Mutations in a minibinder directed at an antibiotic biosynthesis monooxygenase family protein

The target was an antibiotic biosynthesis monooxygenase family protein from Algiphilus sp., possibly a single domain of it. Its site comprised a β-sheet face, an exposed strand along the sheet's edge and the N-terminal loop. All structures and effects described here came from computational prediction, not from measurement.

Target sequence: MTFPGPLPEGAIAVIFTSMRSADDDHGYEAMAERMLELVEAQHGYLGATSVRDPATRVGITVSYWVDESAARQWKQVAEHQLAQREGRRHWYEHYRVEVCRVVRQYDHTSSTLDD

Starting binder sequence: DRRRRYDEAIVGAEPYREDGKSFLRIYFLVRDGRDRFIQVLDLEAPERVARRLRRLIRAIVRRARRR

Co-folded model of the target and the binder:
């Protein structure tokens, strides 16, 4: 999780949702690692949170960006990488990349969770 | 320059509408050593996107709690 502090005003979230194909091979892990390396090198990157359910093959990654220009550039990079053909080319049954404006961020105490 | 990482998980999401626009509120449980807190993020998103994400998040959260 990369809510280490407040996001700047105008921050943008890029939401990557996916369902992995049933074809389990080693190519996916290499591709995912490459995507992580690429995102961390992008200008304007503020961090990301991922959650994945191996049983359903559904994953969600939310990344945070300083502005819309940075977020849209990342979207183009990510979609280009996913369109590349390498070994096993269909890592996902489907995926979506959505650019959303962050309108508010705040903290609560954890007591609301663990009642 | 890498941000410090904490243990975190998405624990819920709620779509809502305001002023004719659609939003998604996402809840994160953040653990920093012994500390636990909830961070909330509100995003502007089309209604179809918000509903789909909520459904996916609920499925993931339910299975994680069973494990």
């Amino acid at each position: 999780m990369t809510f280490p502090g407040p996001l700047p005003e105008g921050a943008i979230a890029v939401i990557f949702t996916s369902m992995r194909s049933a074809d389990d091979d080693h190519g996916y892990e290499a591709m995912a690692e490459r995507m992580l390396e690429l995102v961390e090198a992008q200008h304007g990157y503020l961090g990301a949170t991922s959650v994945r359910d191996p049983a359903t093959r559904v994953g969600i990654t939310v990344s945070y960006w300083v502005d819309e220009s940075a977020a849209r550039q990342w979207k183009q990079v990510a979609e280009h990488q996913l369109a590349q053909r390498e070994g096993r080319r269909h890592w996902y049954e489907h995926y979506r990349v959505e650019v959303c404006r962050v309108v508010r961020q705040y903290d609560h105490t954890s007591s609301t969770l663990d009642d | 320059d890498r941000r410090r990482r904490y243990d975190e998980a998405i624990v819920g999401a709620e779509p809502y509408r305001e002023d004719g626009k659609s939003f998604l509120r996402i809840y994160f449980l953040v653990r920093d050593g012994r500390d636990r807190f909830i961070q909330v993020l509100d995003l502007e998103a089309p209604e179809r996107v918000a509903r789909r994400l909520r459904r996916l998040i609920r499925a993931i959260v339910r299975r994680a709690r069973r494990r």

The 67-residue binder laid its third strand against the target's edge strand, from Arg101 to His108, and its helix across the sheet face. In each round, a script introduced mutations into the best binder so far, called the incumbent, and the variant was compared with it.

Round 1 combined Q39L and D42L in the third strand, and predicted affinity fell. Binder Leu42 kept the backbone hydrogen bonds to target Val103 and Arg104 but lost the aspartate's salt bridge to Arg104. Binder Leu39 lay against target Phe3, as the glutamine had, and also against Asp107, an acid to which leucine offers no polar partner. Either mutation could have been responsible, and the starting design remained the incumbent.

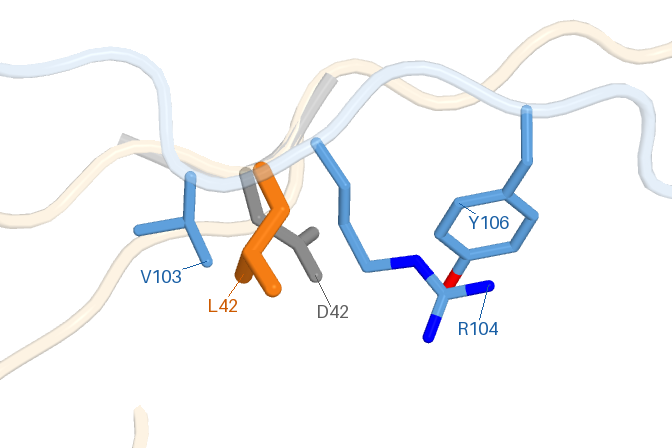
D42L beside target Val103, Arg104 and Tyr106, with the old side chain in gray, the new one in orange and target residues in blue. Throughout, dashed lines are the polar contacts of just the one model drawn; only those that persist from model to model count as bonds in the text.

In round 2, the loop mutations R5H and A45S left predicted affinity essentially unchanged. Binder residue 5 had no persistent target contact as either arginine or histidine, and residue 45 only grazed target Cys100 as alanine or serine. Such peripheral side chains presumably had little to gain or lose, and neither mutation was kept.

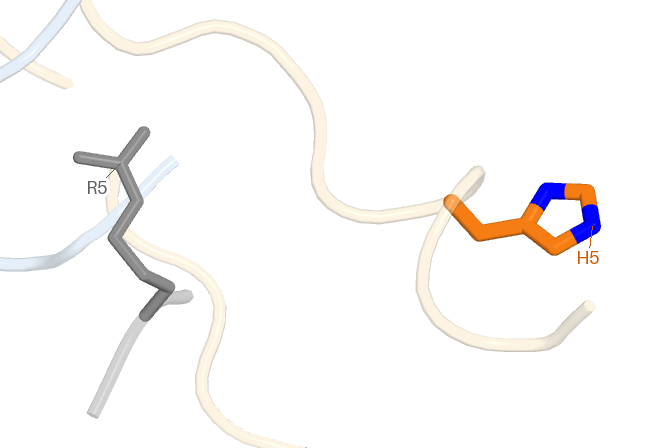
R5H, with the old binder superposed on the new pose and no target residue near enough to be drawn.

Round 3 paired L41V in the third strand with A64L in the helix and was predicted to strengthen binding. Binder Leu41 had rested on target Tyr64 and Gln105, whereas the shorter, β-branched valine met the hydrophobic Phe3 and Val102. Binder Leu64 brushed target Val51, Arg52 and Pro54, where alanine had made no lasting contact. Valine suits a strand and may have fitted more snugly, although the two effects were not separated. This variant became the incumbent.

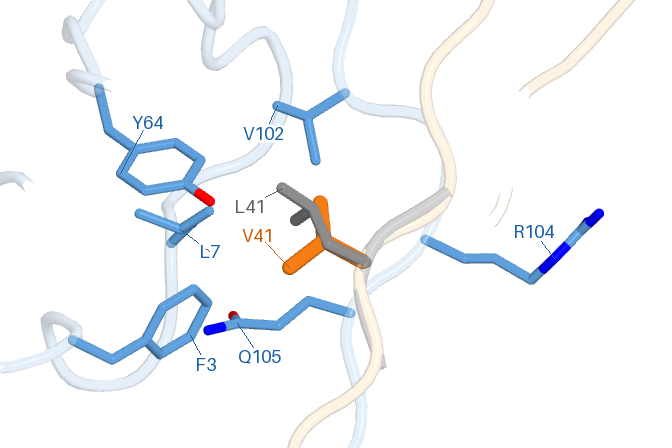
L41V among target Phe3, Leu7, Tyr64, Val102, Arg104 and Gln105.

Predicted affinity in round 4, with Q39L and the helix mutation R63H, fell. In the incumbent, binder Gln39 hydrogen-bonded to target Asp107 and binder Arg63 formed a salt bridge with target Asp53. Both replacements touched these aspartates without making the polar bonds. Q39L had now featured in two weaker variants, casting suspicion on leucine beside Asp107, though it was never tested alone. The pair was discarded.

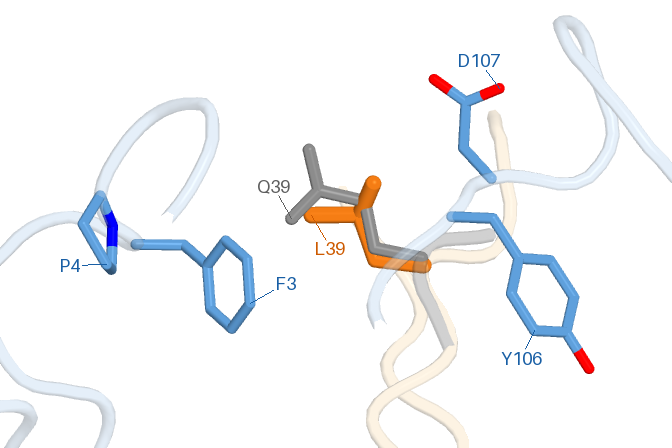
Q39L near target Phe3, Pro4, Tyr106 and Asp107.

Round 5 placed I38V and E44P at opposite ends of the third strand, and predicted affinity fell sharply. The variant could not be positioned reliably on the target, so it was dropped with its contacts unknown. Binder Ile38 had made backbone hydrogen bonding with target His108, and binder Glu44 had held target Arg101 through both backbone and side chain. Proline lacks an amide hydrogen and distorts strands, making it a likelier cause than the conservative valine.

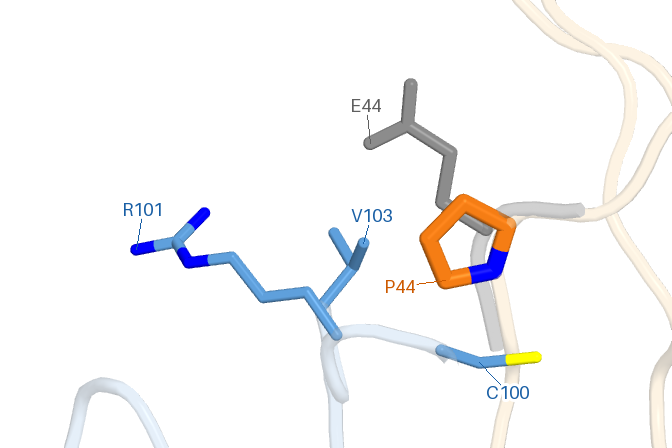
E44P with target Cys100, Arg101 and Val103.

D42A and R63F, in round 6, made no appreciable difference to predicted affinity and were not adopted. Binder Ala42 preserved the backbone pairing but gave up the salt bridge to target Arg104. Binder Phe63 traded the salt bridge to target Asp53 for packing across Asp53, Pro54 and Ala55. Unless the new packing compensated, neither bridge mattered greatly, which pointed further toward Q39L as the liability in rounds 1 and 4.

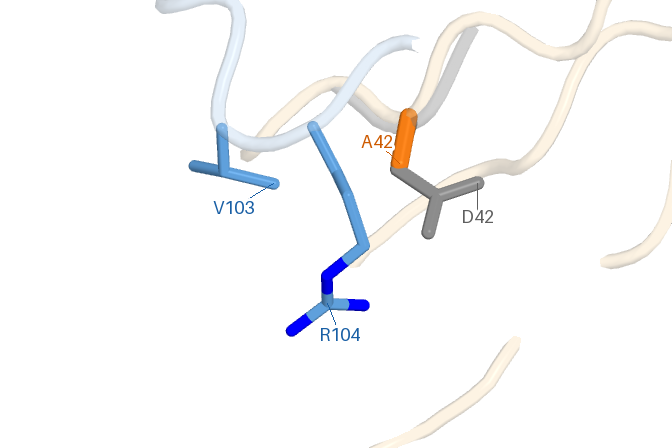
D42A opposite target Val103 and Arg104.

For round 7, F37Y in the third strand and R52Y in the helix gave about the same predicted affinity as the incumbent, which stood. Binder Tyr37 lay against target Asp107 much as phenylalanine had. Binder Arg52 had bridged to target Glu98 while sitting near the like-charged Arg96. Tyrosine removed both attraction and repulsion and contacted target Thr17 and Arg96, plausibly an even exchange.

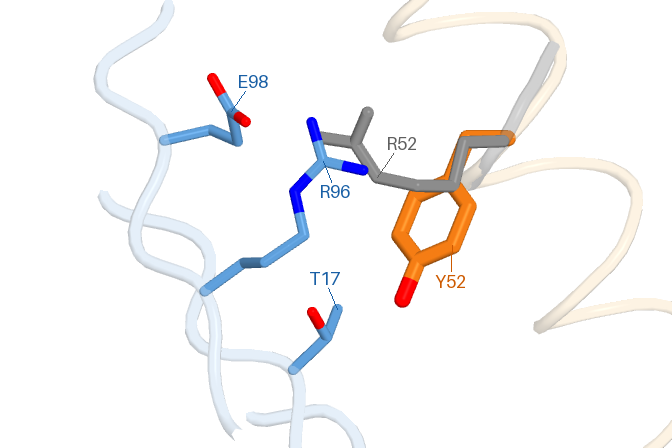
R52Y with target Thr17, Arg96 and Glu98.

Round 8 introduced Y16W in the first strand and R25Q in the second, which together were predicted to weaken binding. Binder Trp16 settled against target Arg104, which tyrosine had only skimmed. Binder Gln25 relieved the charge repulsion with that arginine and hydrogen-bonded to target Tyr106. Apart from binder Leu56 losing touch with target Thr17, these changes looked favorable, so the contacts did not readily explain the decline. Both mutations were dropped.

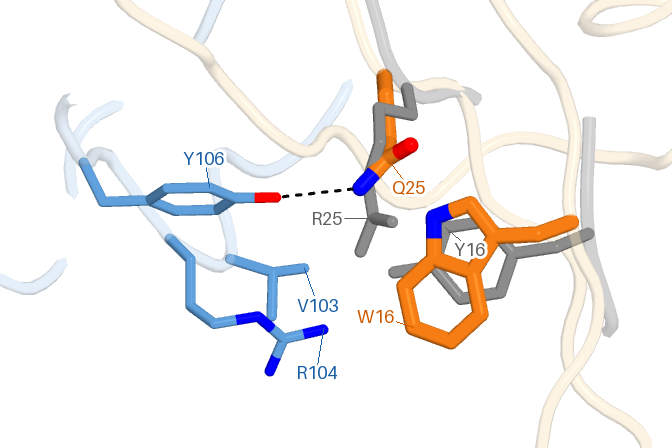
R25Q and Y16W around target Val103, Arg104 and Tyr106.

With Q39F and the helix mutation I57L in round 9, predicted affinity fell, and the incumbent was retained. Binder Phe39 spread over target Phe3, Gln105 and Tyr106 but forfeited the hydrogen bond to Asp107. Binder Leu57 still touched target Ile60, although neighboring helix contacts with target Thr17 and Ile60 disappeared. The result fitted a preference for a polar group at position 39, but a disturbed helix could also have accounted for it.

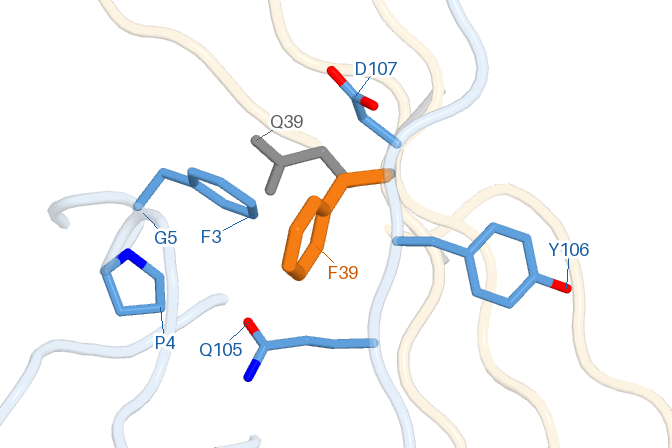
Q39F near target Phe3, Gln105, Tyr106 and Asp107.

Round 10 brought D7N in the first strand and L56I in the helix, and predicted affinity held steady. Binder Asn7 reached target Phe3, where aspartate had lacked a stable contact, while binder Tyr-free strand 2 lost the contact between its Phe28 and that same Phe3. Binder Ile56 met target Thr17 just as leucine had. Contacts seemed merely to have been redistributed, and neither mutation was carried forward.

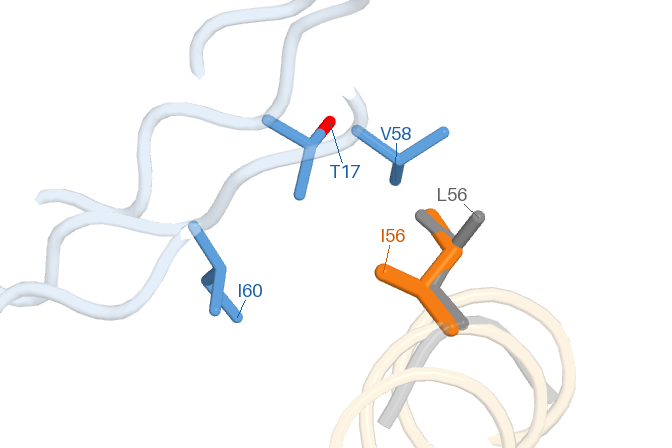
L56I with target Thr17, Val58 and Ile60.

In round 11, Q39R and A45L produced no clear change in predicted affinity. Binder Arg39 turned the hydrogen bond with target Asp107 into a salt bridge, and binder Leu45 reached target Ile15 and Cys100. However, target Phe3 lost contact with binder residues 28 and 39, while gaining Tyr6, and binder Ile38 no longer packed against target His108. Gains and losses may have cancelled, and the variant was set aside.

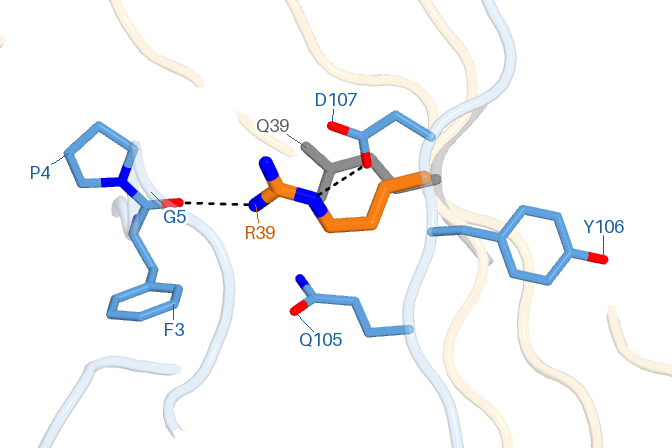
Q39R near target Phe3, Pro4, Gln105 and Asp107.

Round 12 tested F23S in the second strand and I60H in the helix, with a neutral effect on predicted affinity. Binder Ser23 gave up the phenylalanine's contact with target Val103. Binder His60 exchanged packing on target Val51, Asp53, Val58 and Ile60 for a hydrogen bond to Asp53. New contacts elsewhere with target Arg101 and Tyr106 perhaps offset the considerable loss of hydrophobic surface. The incumbent was unchanged.

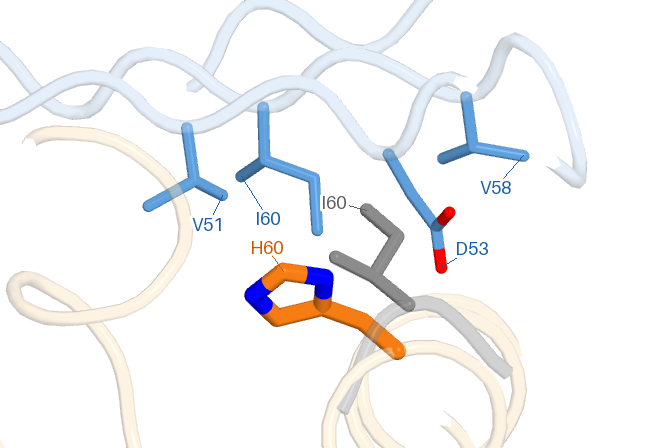
I60H with target Val51, Asp53, Val58 and Ile60.

The mutations of round 13, E44R and L56A, left predicted affinity roughly level and were not kept. Binder Arg44 replaced a salt bridge with a like charge beside target Arg101, yet packed against it and maintained the backbone hydrogen bonding. Set against round 5, this suggested that the backbone mattered more here than the charge. Binder Ala56 lost contact with target Thr17, implying that the leucine had contributed little.

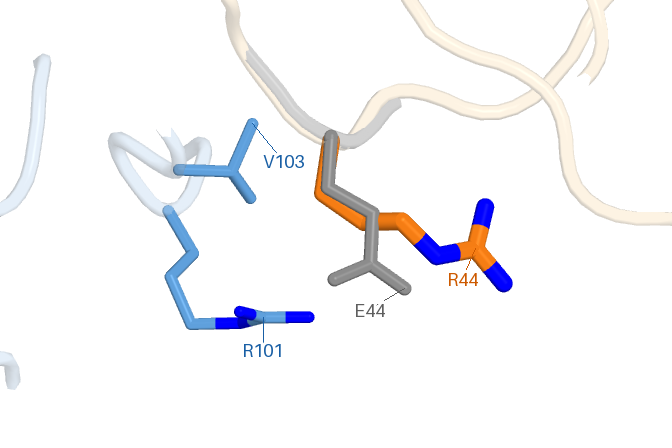
E44R opposite target Arg101 and Val103.

Round 14 combined R5K and R63Y, and predicted affinity was comparable to that of the incumbent, which stayed. Binder Lys5 lost only a glancing contact with target Met1. Binder Tyr63 lay over target Asp53 and Ala55 without a salt bridge. As with phenylalanine in round 6, a large ring appeared to be an adequate substitute for this arginine.

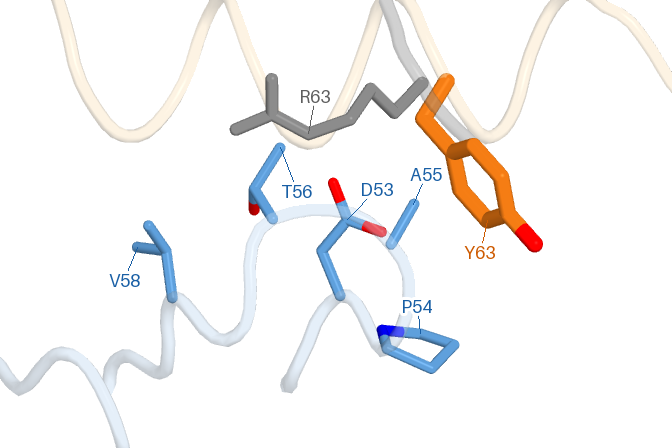
R63Y beside target Asp53, Pro54, Ala55 and Thr56.

When round 15 joined Q39R to L56E, predicted affinity rose. Binder Arg39 formed a salt bridge with target Asp107 and hydrogen-bonded to the backbone of target Phe3 and Pro4. Binder Glu56 gave up packing on target Thr17 for a salt bridge with Arg96, an interaction unavailable to leucine, isoleucine or alanine. Since Q39R had brought no gain alongside A45L, the glutamate or the combination may have been decisive. Both mutations entered the incumbent.

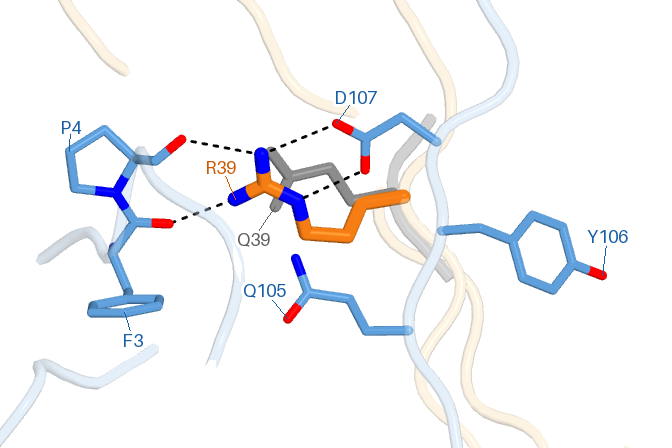
Q39R with target Phe3, Pro4, Gln105, Tyr106 and Asp107.

Round 16 made F28Y in the second strand and F37W in the third, and the pair was predicted to strengthen binding. Binder Tyr28 kept the contact with target Thr49, added Phe3 and Tyr64, and hydrogen-bonded to Tyr64. Binder Trp37 lost contact with target Thr109 but added a hydrogen bond to Asp107, which neither phenylalanine nor tyrosine had made. Binder Val41 also gained target Leu7 and Tyr64. Each new ring thus combined packing with a polar bond, a plausible basis for the improvement, although their shares were unresolved. Both were retained.

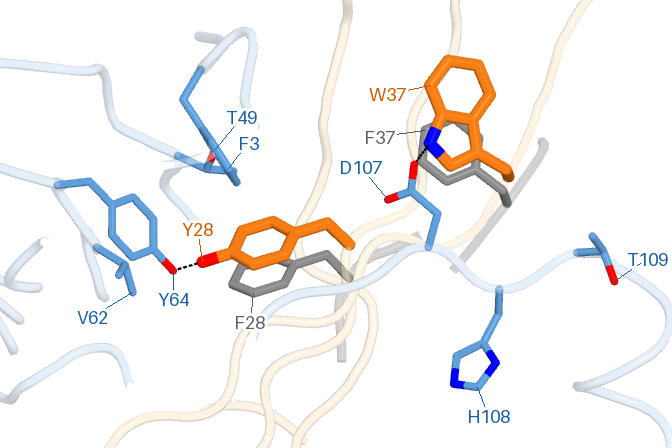
F37W and F28Y with target Phe3, Thr49, Tyr64 and Asp107.

This variant was the best overall, carrying F28Y, F37W, Q39R, L41V, L56E and A64L. Its interface was modelled with confidence, and its predicted affinity was far above that of the starting design.

Final binder sequence: DRRRRYDEAIVGAEPYREDGKSFLRIYYLVRDGRDRWIRVVDLEAPERVARRLRREIRAIVRRLRRR

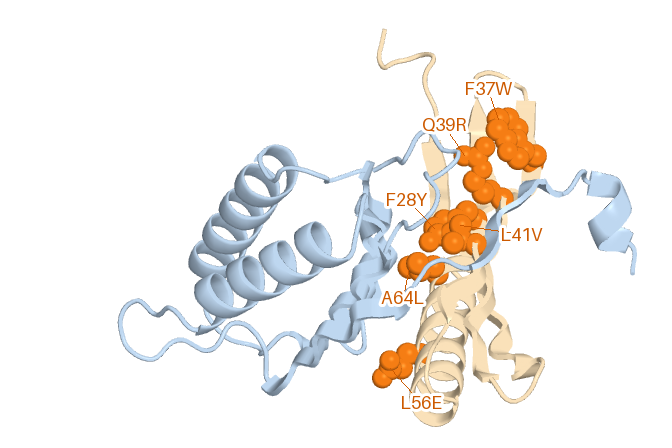
The final complex, with the target in pale blue, the binder in pale orange and side chains differing from the start as orange spheres.

For this target, the predictions favored an unbroken binder strand pairing through residues 38, 40, 42 and 44 with target Arg101 to His108. Hydrophobic side chains at binder positions 41, 43, 53 and 57 covered the sheet face, with valine at 41 in the improved designs. The favored additions were polar groups with a matching partner: binder Arg39 and Trp37 for target Asp107, binder Glu56 for target Arg96, and binder Tyr28 for target Tyr64. Binder positions 5, 23, 45, 52 and 60 appeared tolerant, as did the charges at 42, 44 and 63. With the caveat that every mutation was tested in a pair, the predictions argued against leucine or phenylalanine at 39, against combining Y16W with R25Q and, most strongly, against proline in the pairing strand.